Q: What surface does this nanobody cover?

A: It lies across strands, helices and loops of a beta-ketoacyl synthase-like N-terminal domain-containing protein from Neisseriaceae, on a patch mixing nonpolar side chains, acidic groups and exposed backbone. All structures and binding effects here are computed, and none of these binders has been made or assayed.

Q: Here is the target: MHFRLMNWSMASTHLVSPQHWYDWAHGSINPNTLPEIKPELSFLPALQRRRLSLSARLMFQAAYETVGEMRCPTVFVSHDGEINRSFELWQTLLRDGDVSPTSFGLSVHNALVGQWSMLRGDTHENTALAAQQDGWELAIMEAVALLHENAEQVLVVAADEPLRQPEIMANRAPFAYAVAALLARGGDWQLSRQSYLQDNGDYFGALNWVKNMILNRNSFTQFYQNSAWRWQCIR

And the starting nanobody, our first reference: QWQLVESGGGLVQAGGSLRLSCTASGFTVRGKYMGWYRQTAGNEREWVAFIRRTGFTTYADSVKGRFTISRDNAKNTVYLQMNSLKPEDTAVYYCAAYSNGFADTSWGQGTPVTVSS

Computed backbone of the complex, before any changes:
Amino acid sequence: MHFRLMNWSMASTHLVSPQHWYDWAHGSINPNTLPEIKPELSFLPALQRRRLSLSARLMFQAAYETVGEMRCPTVFVSHDGEINRSFELWQTLLRDGDVSPTSFGLSVHNALVGQWSMLRGDTHENTALAAQQDGWELAIMEAVALLHENAEQVLVVAADEPLRQPEIMANRAPFAYAVAALLARGGDWQLSRQSYLQDNGDYFGALNWVKNMILNRNSFTQFYQNSAWRWQCIR
Amino acid sequence: QWQLVESGGGLVQAGGSLRLSCTASGFTVRGKYMGWYRQTAGNEREWVAFIRRTGFTTYADSVKGRFTISRDNAKNTVYLQMNSLKPEDTAVYYCAAYSNGFADTSWGQGTPVTVSS
């Protein structure tokens, strides 16, 4: 499938400057040696900011950095019920309309009406855990479907964080992060799925996608337990 | 075409203050990560301050508590307020704008700052 990448942003509690992200991508720093800094979401009222989980703060920061006040359908993906709670809080915040959040409220609401059944399936059940391994690419596939129907632009937002007490062999992010990407129709990037049946052991997700983008890689493969996704810049 | 123009540099005595301005054209500062760097002769550019679209700010340890980055979206301008200046702050100061994460960077031409002892 093909799409145009209009803009993208990332957020983390440990990598808070361009130099931090650059050094991390090149293997020059360990993020866990850096102080943890929560995002200040100054575009939201203070009372509403207090109620947000860390993942919600990171997702809202990345989303706002990518689209600002622009309205568009949005696909959220994360590991657990955080996506549902974050989505409900996001809807409530934007619907109640304190800060130029009207653009986000209409975008989230439209996506809810159209194609949000994927979020409920992916975030609530065992299927949600499998989708969260390659959830970044699955959310992009959903966004491309929306672009094919009638959307002009679609925002995809992904987040992950370390497990505090892992119960199972879950491949989770080494540190808390979020990524947002604004997509349109076009041929800038080609994304294709392949069968893959090897235990890679590496974390890939949207964070590894960020690493490849910072390193200016025009072609790379994301490996998951049961799938691989090839990314190619064809401009 | 994206352009950044720095101004407000000059000569100042130690302990003094300066405010640098960076005015953008061809794009809005509201839509970008904005930052300030500085460079001394024979050295690489050093990151000084950074401001996100959200208003979140970060600073190099050497300037924390003395420098403040801010943005005026109506004037399409980013500022660096430099207080309690030291001779070590003598450099050419550059404004930067980022997009697509940090894959695309635009630089200004720089504004020289000299802090005399």
């Amino acid at each position: 499938m093909h799409f145009r990448l209009m803009n993208w942003s990332m957020a983390s509690t440990h990598l808070v400057s361009p130099q931090h992200w650059y050094d991390w991508a090149h293997g020059s720093i360990n993020p866990n040696t850096l102080p943890e800094i929560k995002p200040e979401l100054s575009f939201l009222p203070a009372l509403q900011r207090r109620r947000l989980s860390l993942s919600a703060r990171l997702m809202f920061q990345a989303a706002y950095e990518t689209v600002g006040e622009m309205r568009c359908p949005t696909v959220f993906v994360s590991h657990d019920g955080e996506i549902n709670r974050s989505f409900e809080l996001w809807q409530t915040l934007l619907r109640d309309g304190d800060v130029s959040p009207t653009s986000f409220g209409l975008s989230v609401h439209n996506a809810l009406v159209g194609q949000w059944s994927m979020l409920r399936g992916d975030t609530h059940e065992n299927t949600a855990l499998a989708a969260q391994q390659d959830g970044w690419e699955l959310a992009i596939m959903e966004a491309v479907a929306l672009l094919h129907e009638n959307a002009e632009q679609v925002l995809v937002v992904a987040a992950d964080e370390p497990l505090r007490q892992p119960e199972i062999m879950a491949n989770r992010a080494p540190f808390a992060y979020a990524v947002a990407a604004l997509l349109a129709r076009g041929g800038d990037w080609q994304l294709s799925r392949q069968s893959y049946l090897q235990d890679n052991g590496d974390y890939f997700g949207a964070l590894n996608w960020v690493k490849n983008m910072i390193l200016n890689r025009n072609s790379f493969t994301q490996f998951y337990q049961n799938s691989a996704w090839r990314w190619q810049c064809i401009r | 075409q994206w352009q950044l123009v720095e101004s407000g540099g000059g000569l100042v005595q130690a302990g003094g203050s300066l405010r640098l301005s960076c005015t953008a054209s061809g794009f809005t500062v509201r839509g970008k990560y904005m930052g300030w760097y500085r460079q001394t002769a024979g050295n690489e550019r050093e990151w000084v301050a950074f401001i996100r679209r959200t208003g979140f700010t970060t600073y190099a340890d050497s300037v924390k508590g003395r420098f403040t980055i801010s943005r005026d979206n109506a004037k399409n301008t980013v500022y660096l307020q430099m207080n309690s200046l030291k001779p070590e702050d003598t450099a050419v100061y550059y404004c930067a704008a980022y997009s697509n994460g940090f894959a695309d960077t635009s630089w200004g031409q720089g504004t020289p700052v000299t802090v005399s002892s």

Numbering runs sequentially along each chain, without an antibody scheme. What does swapping the binder's Thr58 to Pro in CDR2 do?

A: Predicted binding is reduced. Thr58 rests against the target's Val16, whereas the proline candidate has no reliable docked position. Proline restricts the backbone and lacks an amide hydrogen, which may distort this stretch.

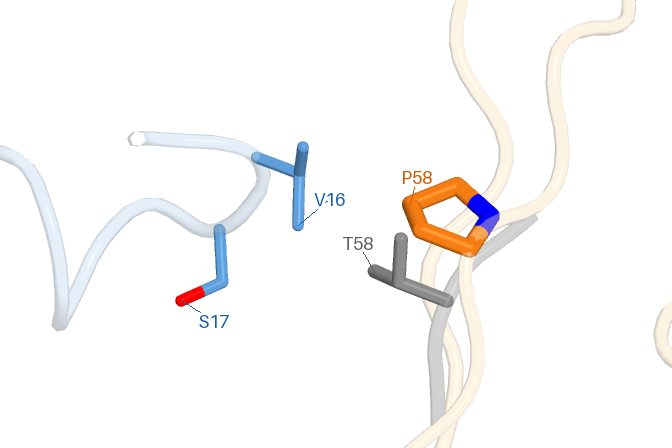
Thr58 to Pro beside target Val16 and Ser17, with the old side chain gray, the new one orange and target residues blue. Here and below, any dashes link polar atoms that lie close in one sampled model; the text follows the consensus of the predictions, so the two can differ.

Q: And Phe56 to Leu, also in CDR2?

A: This candidate is predicted to bind worse. Phe56 leans on the target's Ile37, and with leucine the binder's placement becomes uncertain. The smaller side chain may not fill the ring's space.

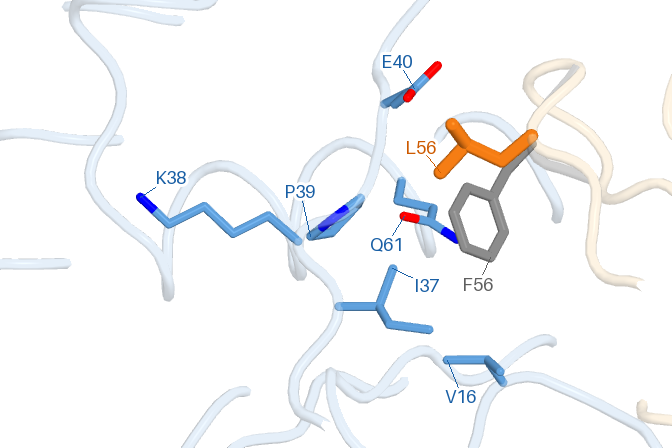
Phe56 to Leu, overlaid on the reference pose, near target Val16, Ile37 and Glu40.

Q: What about Thr54 to His in the same loop?

A: The swap is expected to hurt. Thr54 nestles against target Phe43, Tyr64 and Glu65, hydrogen-bonding to Glu65 through its hydroxyl and to Ser42 and Glu65 through its backbone. Histidine yields no trustworthy pose, perhaps because its ring is too bulky.

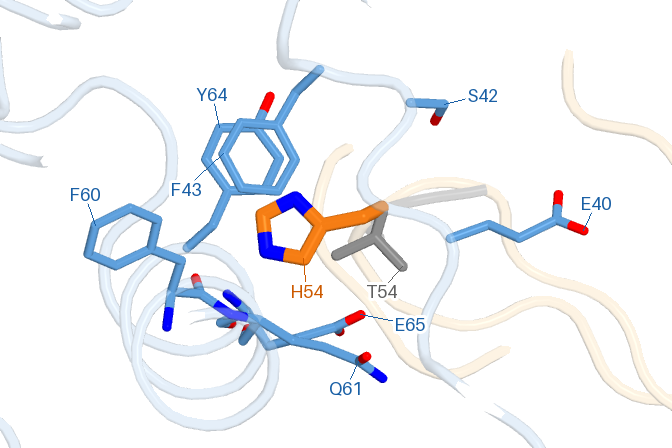
Thr54 to His, overlaid on the reference pose, near target Ser42, Phe43, Tyr64 and Glu65.

Q: Next door, how does Arg53 to Ile fare?

A: The modelled interface improves, making this the reference. Arg53 touches target Tyr64, Glu65 and Gly68 and hydrogen-bonds to Glu65, while isoleucine simply packs against Glu65. Elsewhere, binder Tyr33 gains a hydrogen bond to Glu65 and Phe50 reaches target Ser17, though Tyr33's packing on target Ser9 and Thr54's backbone bond to Glu65 disappear. A compact side chain may let its neighbours settle better.

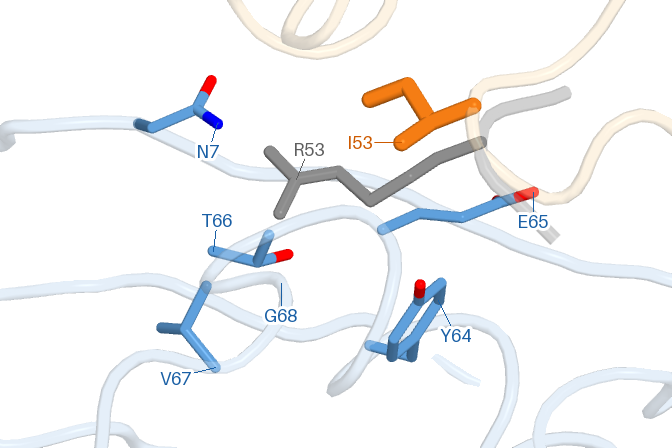
Arg53 to Ile beside target Tyr64, Glu65 and Gly68.

Q: With Ile53 in place, what does Thr54 to Ser do?

A: It reduces predicted binding. Serine keeps the backbone bond to target Ser42 but loses the packing against Phe43, Tyr64 and Glu65, suggesting that threonine's methyl group matters.

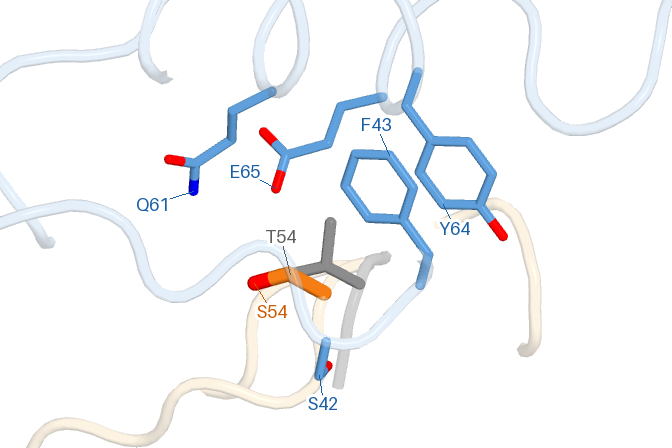
Thr54 to Ser among target Ser42, Phe43, Tyr64 and Glu65.

Q: And Ile53 to His?

A: The modelled interface deteriorates sharply. Isoleucine lies against target Glu65, but the histidine candidate cannot be placed with confidence. A rigid polar ring may fit less readily than either isoleucine or flexible arginine.

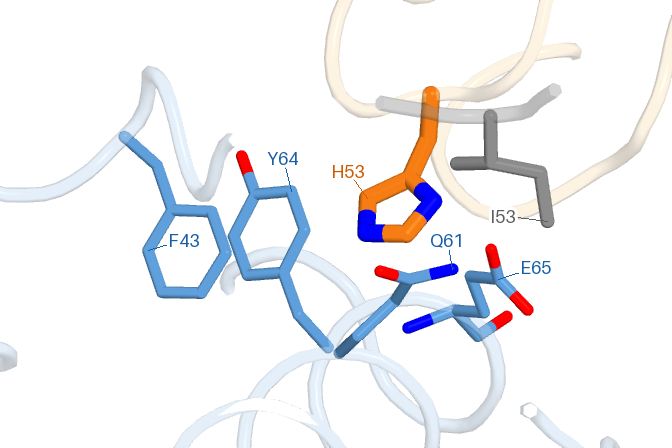
Ile53 to His near target Phe43, Gln61, Tyr64 and Glu65.

Q: What happens with Phe56 to Arg?

A: Predicted binding is greatly reduced. The reference's ring contacts target Ile37 and Glu40. Arginine could in principle pair with that glutamate, yet no dependable pose emerges, so charge seems a poor substitute for the ring's packing.

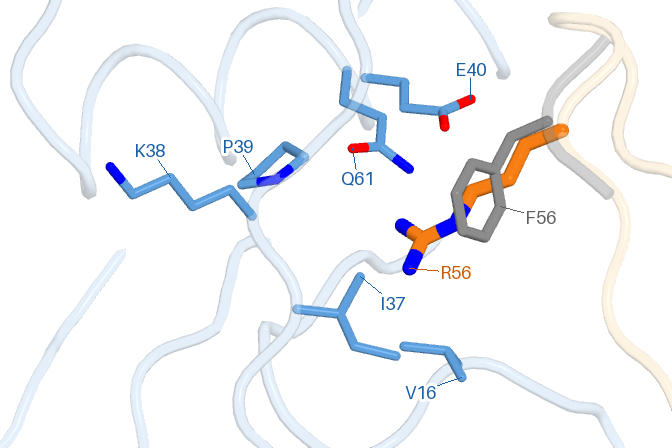
Phe56 to Arg near target Val16, Ile37 and Glu40.

Q: Over in CDR3, what about Ala103 to Gln?

A: It is predicted to bind far better and becomes the reference. Alanine only grazes target Trp8 and Met213. Glutamine packs against both and hydrogen-bonds to the Met213 backbone, although binder Asn100 stops packing on Trp8. The longer side chain probably bridges a gap.

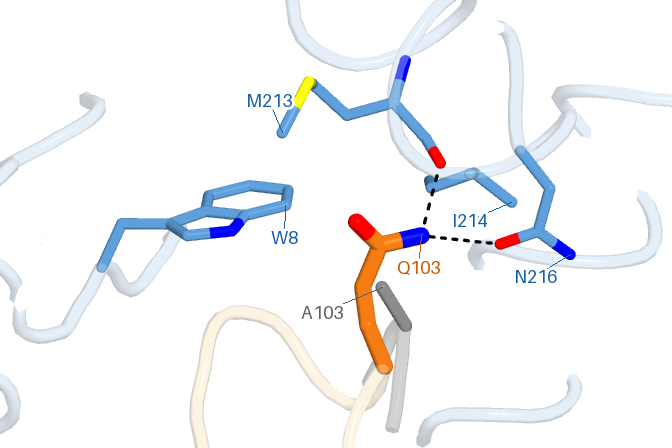
Ala103 to Gln beside target Trp8, Met213 and Ile214.

Q: How do Phe50 to Val in CDR2 and Tyr98 to Met in CDR3 fare together?

A: Predicted binding is improved, and both join the reference. Valine keeps Phe50's contact with target Pro18 but not Ser17, while methionine gives up Tyr98's contact with Pro18 and finds no lasting partner. The binder's framework Trp47 now reaches Pro18, and Asn100 packs on target Trp8 and bonds to its backbone, though Gln103 loses its bond to Met213. Removing bulk may let the binder seat differently, but neither swap can be credited alone.

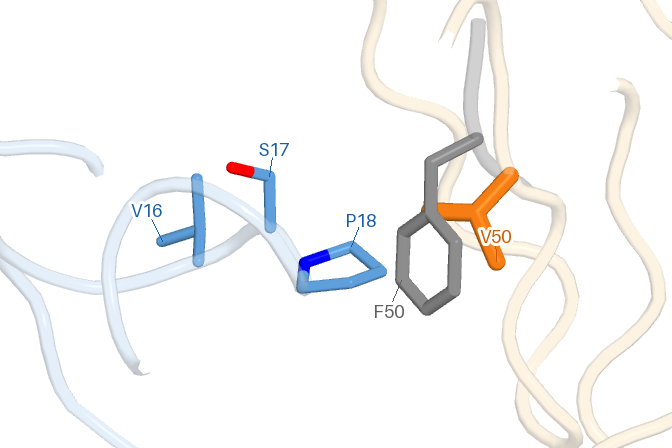
Phe50 to Val beside target Val16, Ser17 and Pro18.

Q: What does Thr54 to Ser do on this reference?

A: Here it is expected to hurt badly. Serine retains the backbone bond to target Ser42 and contact with Phe43, but loses both packing and hydrogen bonding with Glu65. Threonine's methyl may help aim the hydroxyl as well as fill space.

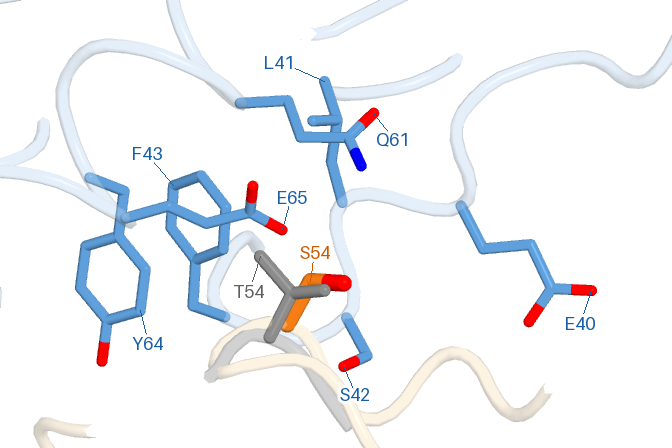
Thr54 to Ser near target Ser42, Phe43 and Glu65.

Q: And Thr58 to Ile?

A: That candidate is predicted to bind much worse. Both side chains touch target Val16 and Ser17, and the only lost contact is between binder Trp47 and target Gln19. The contacts do not explain so large a drop.

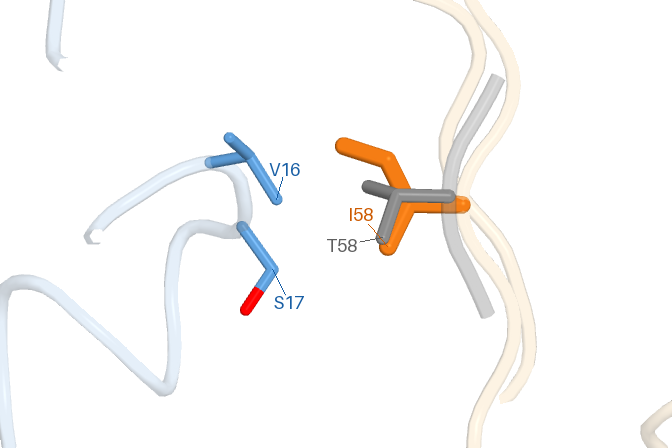
Thr58 to Ile beside target Val16 and Ser17.

Q: What about Arg52 to Leu in CDR2?

A: Predicted binding falls steeply. Arg52 forms a salt bridge with target Glu65 and hydrogen-bonds to the backbones of Met10 and Val16. Leucine still touches Glu65 but can supply none of those polar links, which probably accounts for the loss.

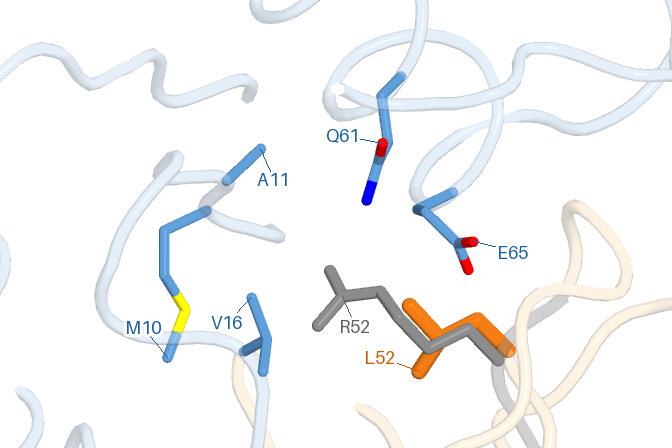
Arg52 to Leu among target Met10, Val16 and Glu65.

Q: How about Phe56 to Met combined with Asn100 to Pro in CDR3?

A: The modelled interface deteriorates greatly. Phe56 sits against target Val16 and Ile37, whereas methionine merely brushes Ile37, Glu40 and Gln61. Proline touches target Ser9 but gives up Asn100's hydrogen bonds to Asn7 and Trp8. Binder Tyr33 and Arg52 also lose bonds, to Ser9 and Val16 respectively. Either swap, or both, could be responsible.

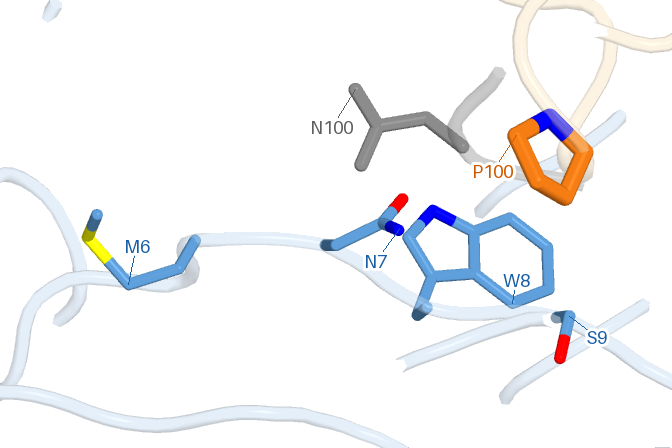
Asn100 to Pro beside target Asn7, Trp8 and Ser9.

Q: What does Thr54 to Tyr do?

A: It is expected to hurt severely. Tyrosine lies against target Tyr64, Glu65, Val67 and Gly68, without threonine's bonds to Ser42 and Glu65. The binder shifts, and its Tyr33 loses hold of Glu65. The ring seems too large for threonine's niche.

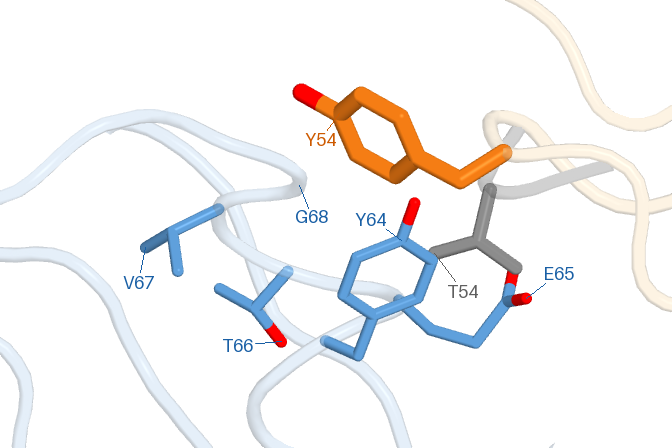
Thr54 to Tyr, with the old binder overlaid on the new pose, near target Tyr64, Glu65, Val67 and Gly68.

Q: And Phe56 to Trp?

A: Predicted binding is much reduced. Tryptophan keeps target Val16 and reaches Lys38, Pro39, Glu40 and Gln61, but leaves Ile37. Binder Thr54 and Thr58 gain hydrogen bonds, yet Arg52 loses its bond to Val16, and Trp47 and Val50 lose touch with target Gln19 and Pro18 respectively. The larger ring may displace more useful contacts than it adds.

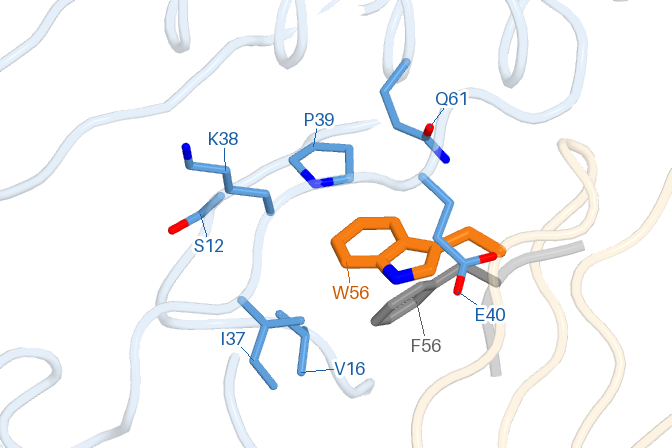
Phe56 to Trp among target Val16, Ile37, Lys38, Pro39, Glu40 and Gln61.

Q: Which candidate ranks highest overall?

A: The one carrying Phe50 to Val, Arg53 to Ile, Tyr98 to Met and Ala103 to Gln. It is predicted to bind far better than the start, with a confidently modelled interface.

Its sequence is: QWQLVESGGGLVQAGGSLRLSCTASGFTVRGKYMGWYRQTAGNEREWVAVIRITGFTTYADSVKGRFTISRDNAKNTVYLQMNSLKPEDTAVYYCAAMSNGFQDTSWGQGTPVTVSS

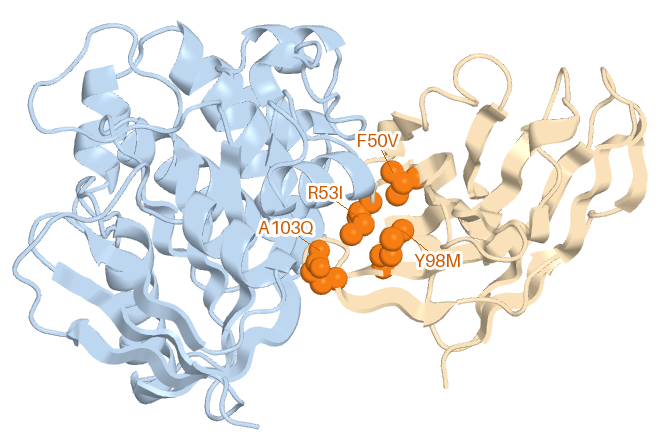
The whole final complex, with the target pale blue, the binder pale orange and side chains that differ from the start as orange spheres.

Q: So what does this target want from a binder?

A: In CDR2, the predictions favor arginine at 52 to link target Glu65 with nearby backbone, isoleucine at 53, and threonine at 54 for its small, branched, hydrogen-bonding side chain. They prefer phenylalanine at 56 against target Val16 and Ile37, and threonine at 58.

In CDR3, they favor glutamine's reach at 103, which in the final model meets target Ile214. Binder Asn100 and Gly101 bond along the target strand at Asn7 and Trp8. Binder Tyr33, Trp47 and Phe102 add aromatic contacts, though no swap probes them. Val50 and Met98 are supported only as a pair.

The predictions argue against removing the arginine at 52, histidine at 53, serine or rings at 54, leucine, arginine or tryptophan at 56, proline or isoleucine at 58, and combining Met56 with Pro100.